The site on this ATP-cone domain-containing protein from Candidatus Saccharibacteria poses a problem of mixed chemistry. Its helices and loops set nonpolar patches among acids, lysines and glutamines, so an antibody Fv must cover the greasy surface while finding partners for the polar groups it takes away from water.

Target: MNFVIKSNGVTEAYDSYKLEKSLIEAFRITKSPAGQAEHSTKYVLAEFQKWVQDKPEITSSDISRQVGKILGNIDPSTAYIFKNFKSII

Starting Fv: VH: EVQLQQSGAELVRAGSSVKMSCKASGYTFRNYYINWVKQRPGQGLEWIGYINHGNGDTKYNEKFKGKTTLTVDKSSSTAYMQLRSLTSEDSAVYFCARANIFINPLLFTYWGQGTTLTVSS VL: DISMTQGTSSLSARLGDRVTISCRASQDVRWYLNWYQQKPDGTVSLLIYYTDNLHSGVPSRFSGSGSGTDYSLTISTLEQEDIATYFCQQGYSPPATFGGGTKLEIK

Predicted complex (target, then binder):
Amino acid sequence: MNFVIKSNGVTEAYDSYKLEKSLIEAFRITKSPAGQAEHSTKYVLAEFQKWVQDKPEITSSDISRQVGKILGNIDPSTAYIFKNFKSII
Amino acid sequence: EVQLQQSGAELVRAGSSVKMSCKASGYTFRNYYINWVKQRPGQGLEWIGYINHGNGDTKYNEKFKGKTTLTVDKSSSTAYMQLRSLTSEDSAVYFCARANIFINPLLFTYWGQGTTLTVSS
Amino acid sequence: DISMTQGTSSLSARLGDRVTISCRASQDVRWYLNWYQQKPDGTVSLLIYYTDNLHSGVPSRFSGSGSGTDYSLTISTLEQEDIATYFCQQGYSPPATFGGGTKLEIK
Repeated sequence: MNFVIKSNGVTEAYDSYKLEKSLIEAFRITKSPAGQAEHSTKYVLAEFQKWVQDKPEITSSDISRQVGKILGNIDPSTAYIFKNFKSII
Repeated sequence: EVQLQQSGAELVRAGSSVKMSCKASGYTFRNYYINWVKQRPGQGLEWIGYINHGNGDTKYNEKFKGKTTLTVDKSSSTAYMQLRSLTSEDSAVYFCARANIFINPLLFTYWGQGTTLTVSS
Repeated sequence: DISMTQGTSSLSARLGDRVTISCRASQDVRWYLNWYQQKPDGTVSLLIYYTDNLHSGVPSRFSGSGSGTDYSLTISTLEQEDIATYFCQQGYSPPATFGGGTKLEIK
């Protein structure tokens, strides 16, 4: 099944912001300092862009799995929290 | 490898319309935004808008509303831009550029080669 | 609209020089700042995204930095193939907007 984010320009910026918010919330739950959380969030989103840019189709499950994997490489505790969220987007 | 092939140069009269194309090849077209960018000499780059190939949703820069219409033909994996009521101000190179639907519609990862439009009086 | 200003429209440097191109946004664009390279033949390609991330295939001599409203692109050791015009672009808020470009020439 295609991952379908609401896809007009406002919605896409909102969807990007929504994934960012999910990452920030995971860092808040693990009590990471705000500056570190911002830096790590940028890193994860940039690495995810590298991975996703040539993918044909992905699902929300694929996003959770891959973002969780990238985050797990730098912060396993926060990655565990992130992967257990019911909604990432 | 993702490639965007744009239609050839156009020479058209003022007051008329033109429709140029941007054909995507590579793995899949439907999961991308196609953005359009105008470049006049000495004017830099201006974003015109984008179209979601999958569902046809568009977003336009207000400066280009009424001037432009963006469409897609899914069967040929081709996006189109129509410019109407042409004036000399429309003489420019027009690029199409791809953005990923899942992250940021305003990050232009792959660009077409550009279509030169010359509007004559 | 967020306006983007590149302070220098044209820059001449020698092969091997370190070159820095600046870009200022009229308001905070966070890290949503991208750089594009336009070769003399008109070909445009993504160089750096999200301030400092190199796009696939971009040589490591390119780097980006900045935050808030102030950003820069650096070429550590200028090479002949780097003759091009460089544009910054914010992707934070529609409409997307570009700097005026900096044309880099070898002297």

The structures and binding effects described here may be plausible, but all are computed and none is measured. Numbering runs sequentially along each chain. Binder residues are marked heavy-chain or light-chain, and the rest are the target's. Each mutant is compared with the working design, the best so far.

## Heavy-chain 109

Heavy-chain Thr109→Ala shortens a CDR-H3 residue that grazes Gln49 and Gln53. The predicted effect on binding is neutral. Alanine still brushes Gln49, and threonine's hydroxyl apparently contributes little. The starting Fv remains the working design.

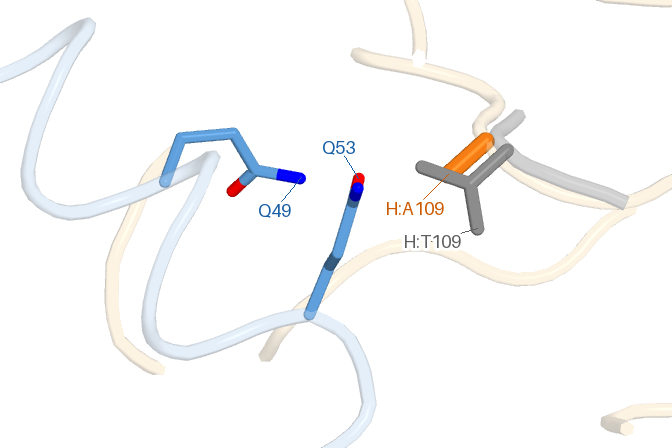
Heavy-chain Thr109→Ala near Gln49 and Gln53, with the old side chain gray, the new one orange and target residues blue. Only one of the repeated predictions is pictured each time, with dashes for its possible hydrogen bonds; the text goes by what most predictions agree on, which may be fewer bonds.

## Light-chain 49

Light-chain Tyr49→Ile replaces a framework residue that lies against Ala46 and Gln49 and hydrogen-bonds to the Ala46 backbone. This makes predicted binding little different, and tyrosine stays. Isoleucine scarcely reaches either partner, and light-chain Arg30 loses its salt bridge to Glu38. New contacts may compensate, including a hydrogen bond from the light-chain Leu54 backbone to Lys50.

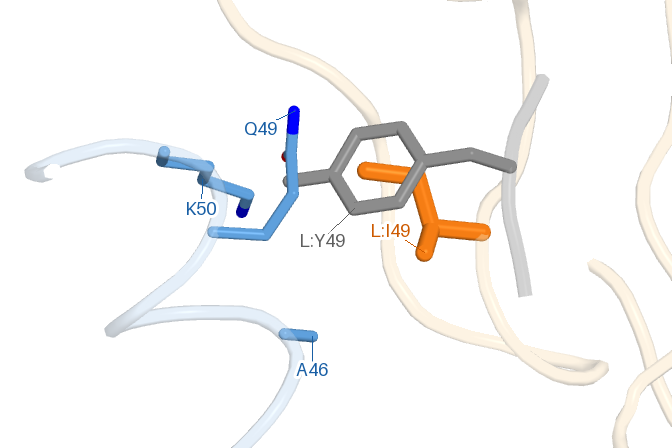
Light-chain Tyr49→Ile with Ala46, Gln49 and Lys50.

## Heavy-chain 30 and 104, light-chain 31

This mutant combines heavy-chain Arg30→Thr + heavy-chain Asn104→Pro + light-chain Trp31→Phe. The arginine pairs with Glu57, the asparagine has no lasting contact, and the tryptophan covers Lys42 and Leu45 while hydrogen-bonding to Glu38. The binder ends up binding far worse in the model, and the set is dropped. No reliable pose emerges. Lost polar contacts or a proline-constrained CDR-H3 could be responsible.

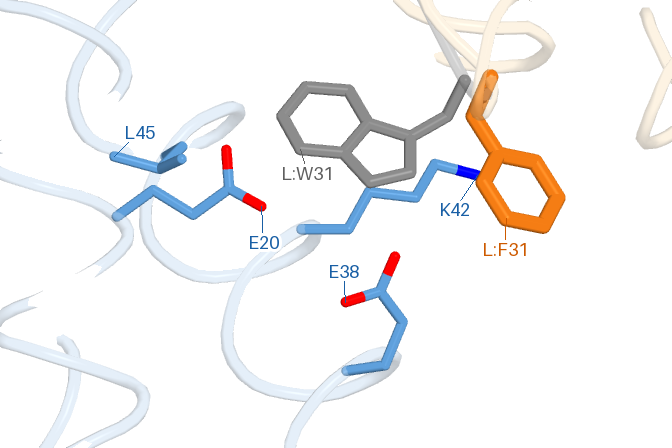
Light-chain Trp31→Phe laid onto the working design's pose, with Glu20, Glu38, Lys42 and Leu45.

## Light-chain 50

Light-chain Tyr50→Met changes a CDR-L2 ring that rests on Ala46. The variant is predicted to bind about as well and is not adopted. Methionine reaches Lys42, Leu45 and Ala46, suggesting that a flexible nonpolar chain can stand in for the ring.

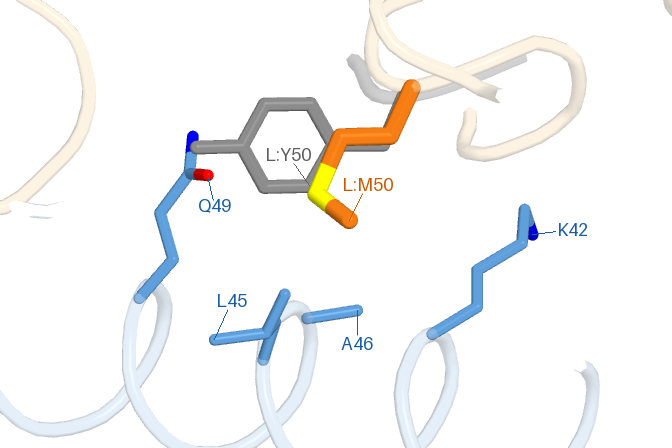
Light-chain Tyr50→Met with Lys42, Leu45, Ala46 and Gln49.

## Light-chain 55

Light-chain His55→Gln alters a CDR-L2 residue at the edge of contact with Gln53. The computed effect on binding is favorable, and this mutant becomes the working design. The new glutamine hydrogen-bonds to Gln53, probably because its flexible amide, both donor and acceptor, can adopt a geometry the histidine ring cannot.

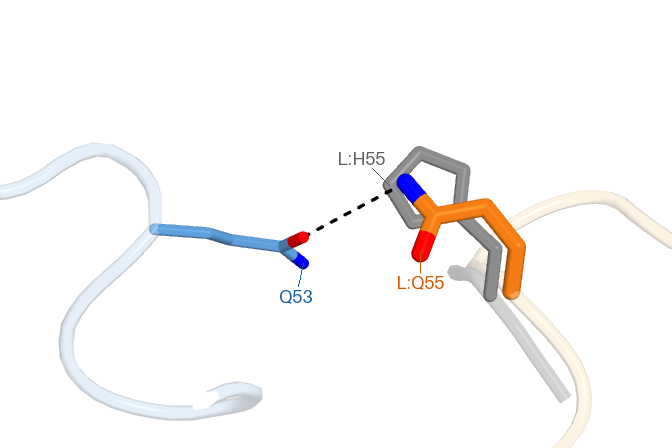
Light-chain His55→Gln beside Gln53.

## Heavy-chain 29 and 30, light-chain 30

Next comes heavy-chain Phe29→Asp + heavy-chain Arg30→Gln + light-chain Arg30→Lys. The phenylalanine lies against Asp54, Lys55 and Pro56. The heavy-chain arginine pairs with Glu57, and the light-chain one with Glu20 and Glu38. Together the replacements make predicted binding much weaker and are discarded. The complex cannot be modelled with confidence. Putting an acid near Asp54 while removing a nearby positive charge may be costly, though no replacement is isolated.

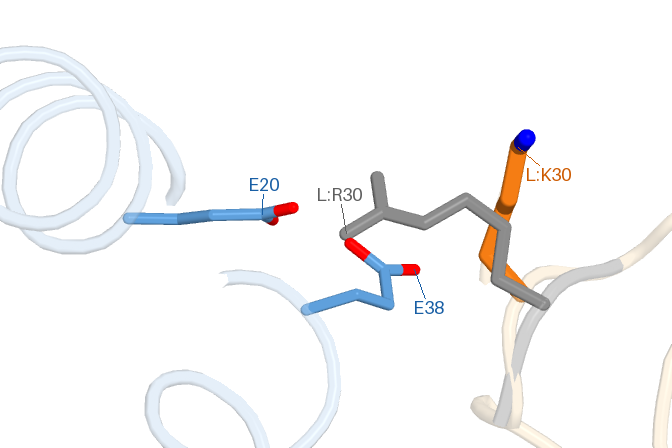
Light-chain Arg30→Lys laid onto the working design's pose, with Glu20 and Glu38.

## Light-chain 50 again

Light-chain Tyr50→Phe removes the hydroxyl from a ring now touching Leu45 and Ala46. The binder is expected to bind about as well as before, so the working design stands. Phenylalanine keeps both contacts, implying that the hydroxyl is dispensable. Elsewhere, heavy-chain Tyr33 gains a hydrogen bond to Ser16 and heavy-chain Tyr110 loses one to Asp54.

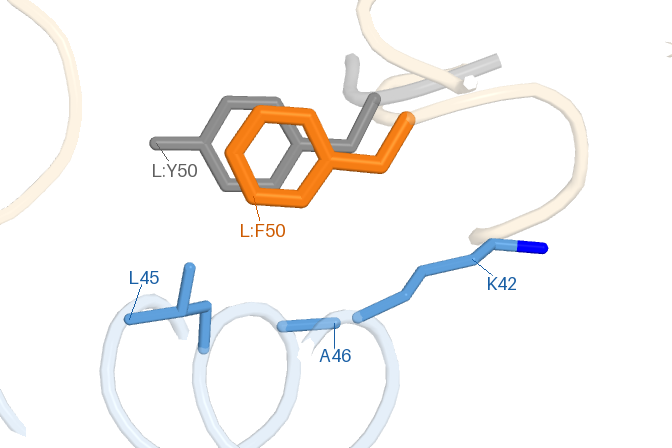
Light-chain Tyr50→Phe with Lys42, Leu45 and Ala46.

## Heavy-chain 31 and 57, light-chain 50

In heavy-chain Asn31→Glu + heavy-chain Asp57→Gly + light-chain Tyr50→Arg, the old residues respectively touch Phe3, skim Ala13, and cover Leu45 and Ala46. This variant binds far worse in the prediction and is set aside. It has no dependable pose. Arginine may suit a nonpolar patch beside Lys42 poorly, but the heavy-chain replacements could also be to blame.

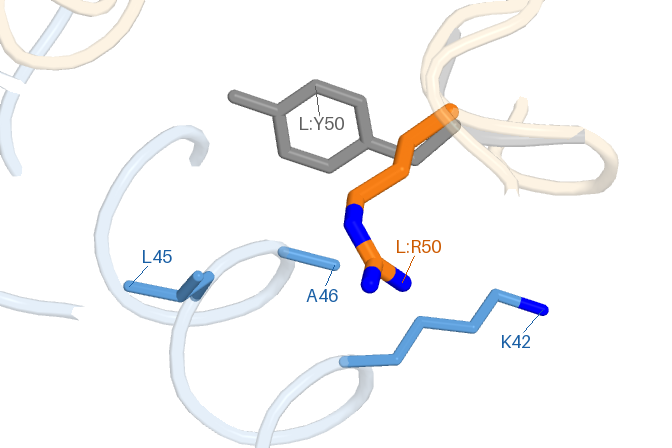
Light-chain Tyr50→Arg laid onto the working design's pose, with Lys42, Leu45 and Ala46.

## Light-chain 52

Light-chain Asp52→Glu lengthens the CDR-L2 acid that pairs with Lys42. The predicted effect on binding is detrimental, so aspartate stays. The salt bridge survives, but light-chain Trp31 loses its hydrogen bond to Glu38 and picks up contacts with Glu20 and Thr41. The extra methylene may disturb the local fit.

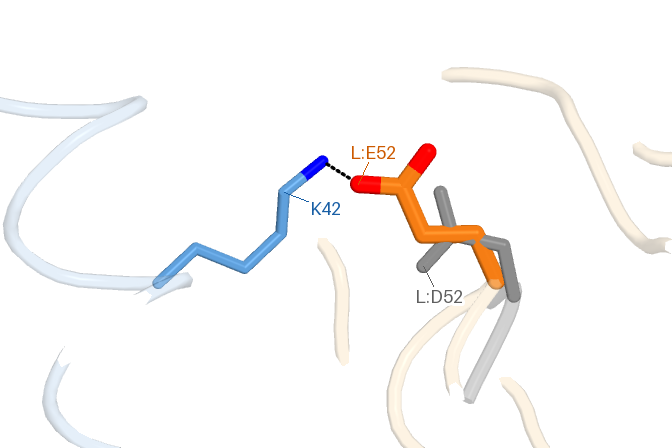
Light-chain Asp52→Glu beside Lys42.

## Light-chain 32

Light-chain Tyr32→His changes a CDR-L1 ring that touches Tyr17 and hydrogen-bonds to Glu20. This leaves computed binding about the same and is not carried forward. Histidine gives up Tyr17 but keeps the bond to Glu20, which may be the more useful contact.

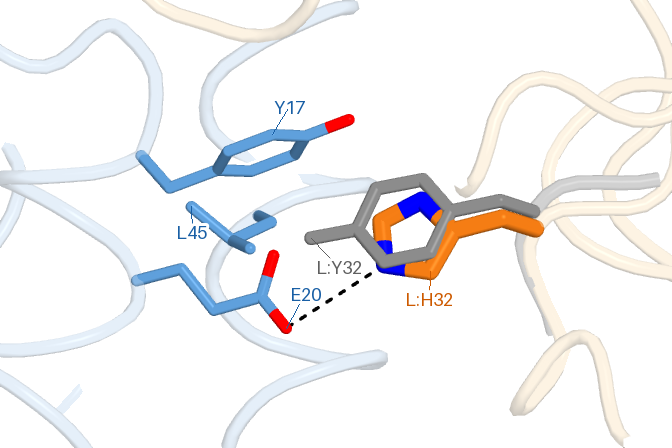
Light-chain Tyr32→His with Tyr17, Glu20 and Leu45.

## Light-chain 32 again

Light-chain Tyr32→Gly removes that same partner of Tyr17 and Glu20 altogether. The binder ends up with worse predicted binding, and tyrosine is retained. Glycine makes no lasting contact, and light-chain Trp31 again loses its bond to Glu38. The contrast with histidine suggests that a polar ring here both engages Glu20 and supports its neighbor.

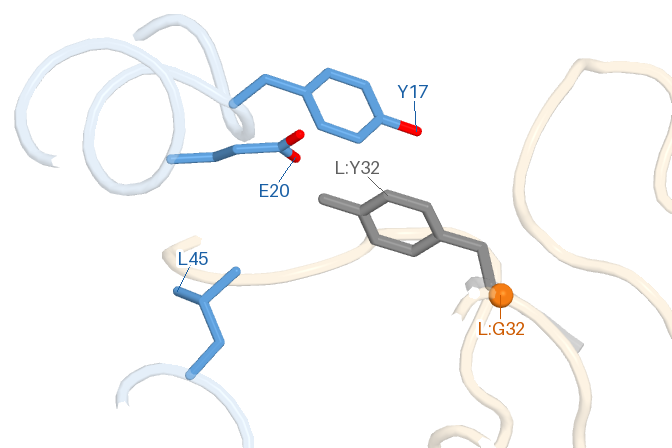
Light-chain Tyr32→Gly with Tyr17, Glu20 and Leu45.

## Heavy-chain 100 and 107, light-chain 52

This mutant carries heavy-chain Asn100→Lys + heavy-chain Leu107→Tyr + light-chain Asp52→Met. The asparagine grazes Gln49, Val52 and Gln53, the leucine rests on Gln49, and the aspartate pairs with Lys42. The variant is expected to bind far worse and is dropped. Its placement on the target is uncertain. Methionine cannot form the salt bridge, and the larger CDR-H3 side chains may crowd the helix, but these effects cannot be separated.

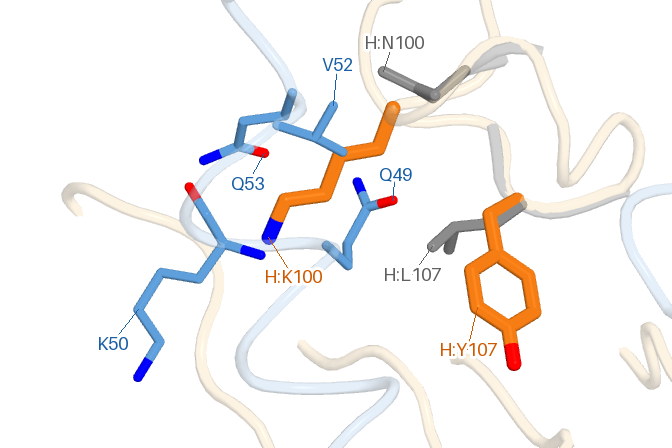
Heavy-chain Asn100→Lys + heavy-chain Leu107→Tyr laid onto the working design's pose, with Gln49, Lys50, Val52 and Gln53.

## Light-chain 30

Light-chain Arg30→Gly strips away the CDR-L1 side chain that bridges Glu20 and Glu38. The modelled effect on binding is strongly detrimental, and arginine stays. This single replacement leaves no trustworthy pose. The guanidinium probably anchors the loop between the two acids, although glycine may also loosen the backbone.

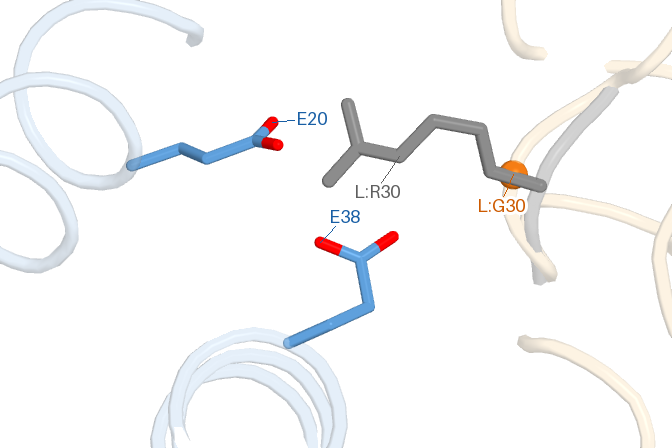
Light-chain Arg30→Gly laid onto the working design's pose, with Glu20 and Glu38.

## Heavy-chain 103, light-chain 30 and 49

Here the replacements are heavy-chain Ile103→Arg + light-chain Arg30→Lys + light-chain Tyr49→Arg. The CDR-H3 isoleucine sits on Phe48 and Gln49, with its backbone hydrogen-bonded to Ser16. The arginine pairs with Glu20 and Glu38, and the tyrosine engages Ala46 and Gln49. The combination makes predicted binding far weaker and is not kept. No convincing pose is found. Burying charge against Phe48 could be costly, and lysine may span two acids less well than arginine, but neither is tested alone.

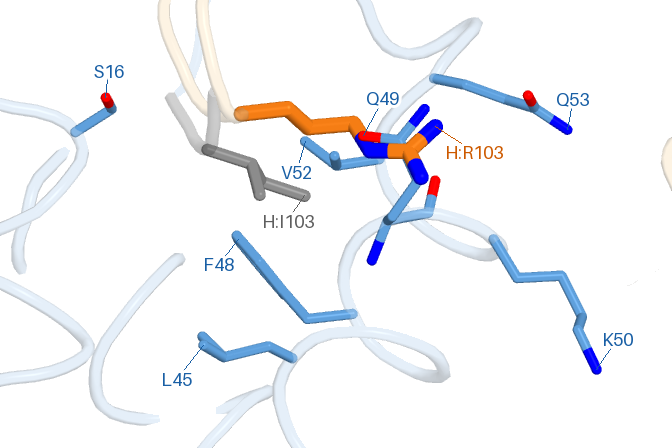
Heavy-chain Ile103→Arg laid onto the working design's pose, with Ser16, Leu45, Phe48, Gln49, Lys50, Val52 and Gln53.

## Heavy-chain 103 and 109, light-chain 50

In heavy-chain Ile103→Val + heavy-chain Thr109→Asp + light-chain Tyr50→Phe, the isoleucine contacts Ser16, Phe48 and Gln49, the threonine grazes Gln49 and Gln53, and the tyrosine covers Leu45 and Ala46. The binder ends up binding far better in the model, and this becomes the working design.

Valine keeps Phe48 and Gln49 without the backbone bond to Ser16, aspartate hydrogen-bonds to Gln49, and phenylalanine keeps its patch. The pose shifts: heavy-chain Thr28 gains hydrogen bonds to the Pro56 backbone, while heavy-chain Arg30 loses Glu57. Since the phenylalanine is neutral alone, the CDR-H3 replacements probably matter, but neither can claim the gain individually.

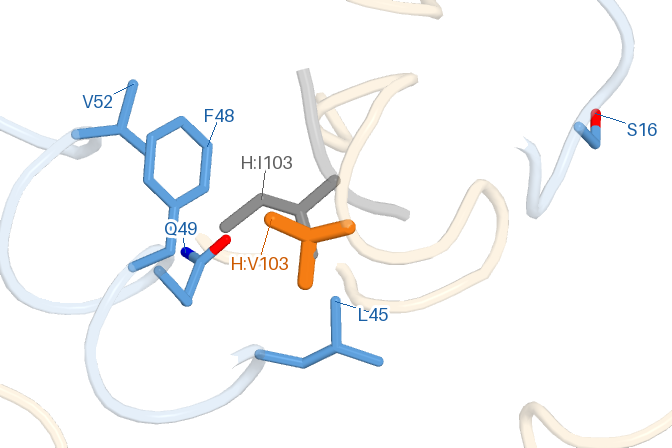
Heavy-chain Ile103→Val with Ser16, Leu45, Phe48, Gln49 and Val52.

## Heavy-chain 27, light-chain 29 and 32

This mutant joins heavy-chain Tyr27→Phe + light-chain Val29→Ile + light-chain Tyr32→Lys. The heavy-chain tyrosine skims Lys55 and Pro56, the valine has no lasting contact, and the light-chain tyrosine hydrogen-bonds to Glu20. The variant is predicted to bind worse and is not adopted. Phenylalanine and isoleucine make no persistent contacts, while lysine forms a salt bridge with Glu20. The pose shifts, and heavy-chain Arg30 regains Glu57. These contacts do not readily explain the decline.

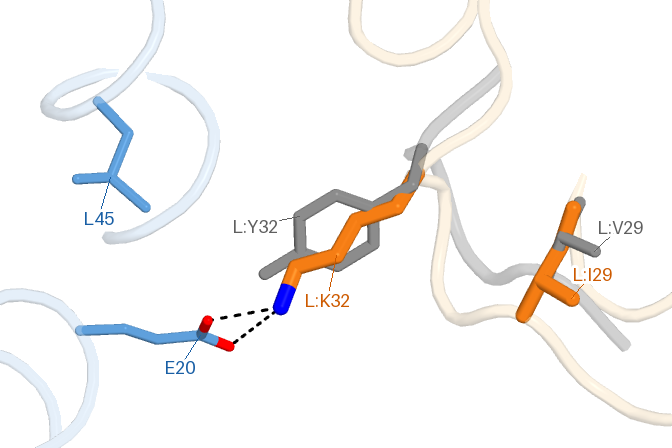
Light-chain Tyr32→Lys + light-chain Val29→Ile with Glu20 and Leu45.

## What the target wants

The best design carries heavy-chain Ile103→Val + heavy-chain Thr109→Asp + light-chain Tyr50→Phe + light-chain His55→Gln. It is predicted to bind far better than the starting Fv, with moderate confidence in its interface.

Final Fv: VH: EVQLQQSGAELVRAGSSVKMSCKASGYTFRNYYINWVKQRPGQGLEWIGYINHGNGDTKYNEKFKGKTTLTVDKSSSTAYMQLRSLTSEDSAVYFCARANIFVNPLLFDYWGQGTTLTVSS VL: DISMTQGTSSLSARLGDRVTISCRASQDVRWYLNWYQQKPDGTVSLLIYFTDNLQSGVPSRFSGSGSGTDYSLTISTLEQEDIATYFCQQGYSPPATFGGGTKLEIK

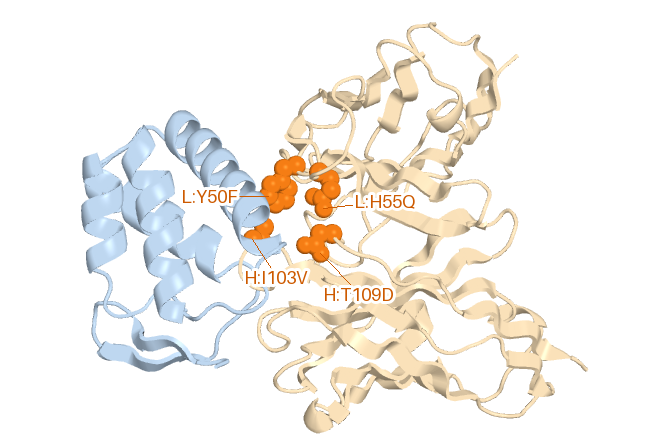
The final complex, with the target pale blue, the binder pale orange and side chains that differ from the start as orange spheres.

The predictions favor charged partners for the charged helical residues: light-chain Arg30 between Glu20 and Glu38, and the short acid of light-chain Asp52 at Lys42. Glu20 also suits a polar ring, tyrosine or histidine, at light-chain 32. The glutamines take hydrogen-bonding partners, light-chain Gln55 for Gln53 and, as part of a combination, heavy-chain Asp109 for Gln49.

Nonpolar side chains cover the rest. Light-chain Trp31 lies over Lys42 and Leu45, light-chain 50 accepts tyrosine, phenylalanine or methionine at Leu45 and Ala46, and heavy-chain Val103 meets Phe48. Heavy-chain Phe102, never varied, sits against Tyr14, Leu19, Ile63 and Ile89.

The models argue against glycine at light-chain 30 or 32 and a longer acid at light-chain 52. Arginine on the nonpolar patches also looks best avoided, although that evidence comes only from combined replacements.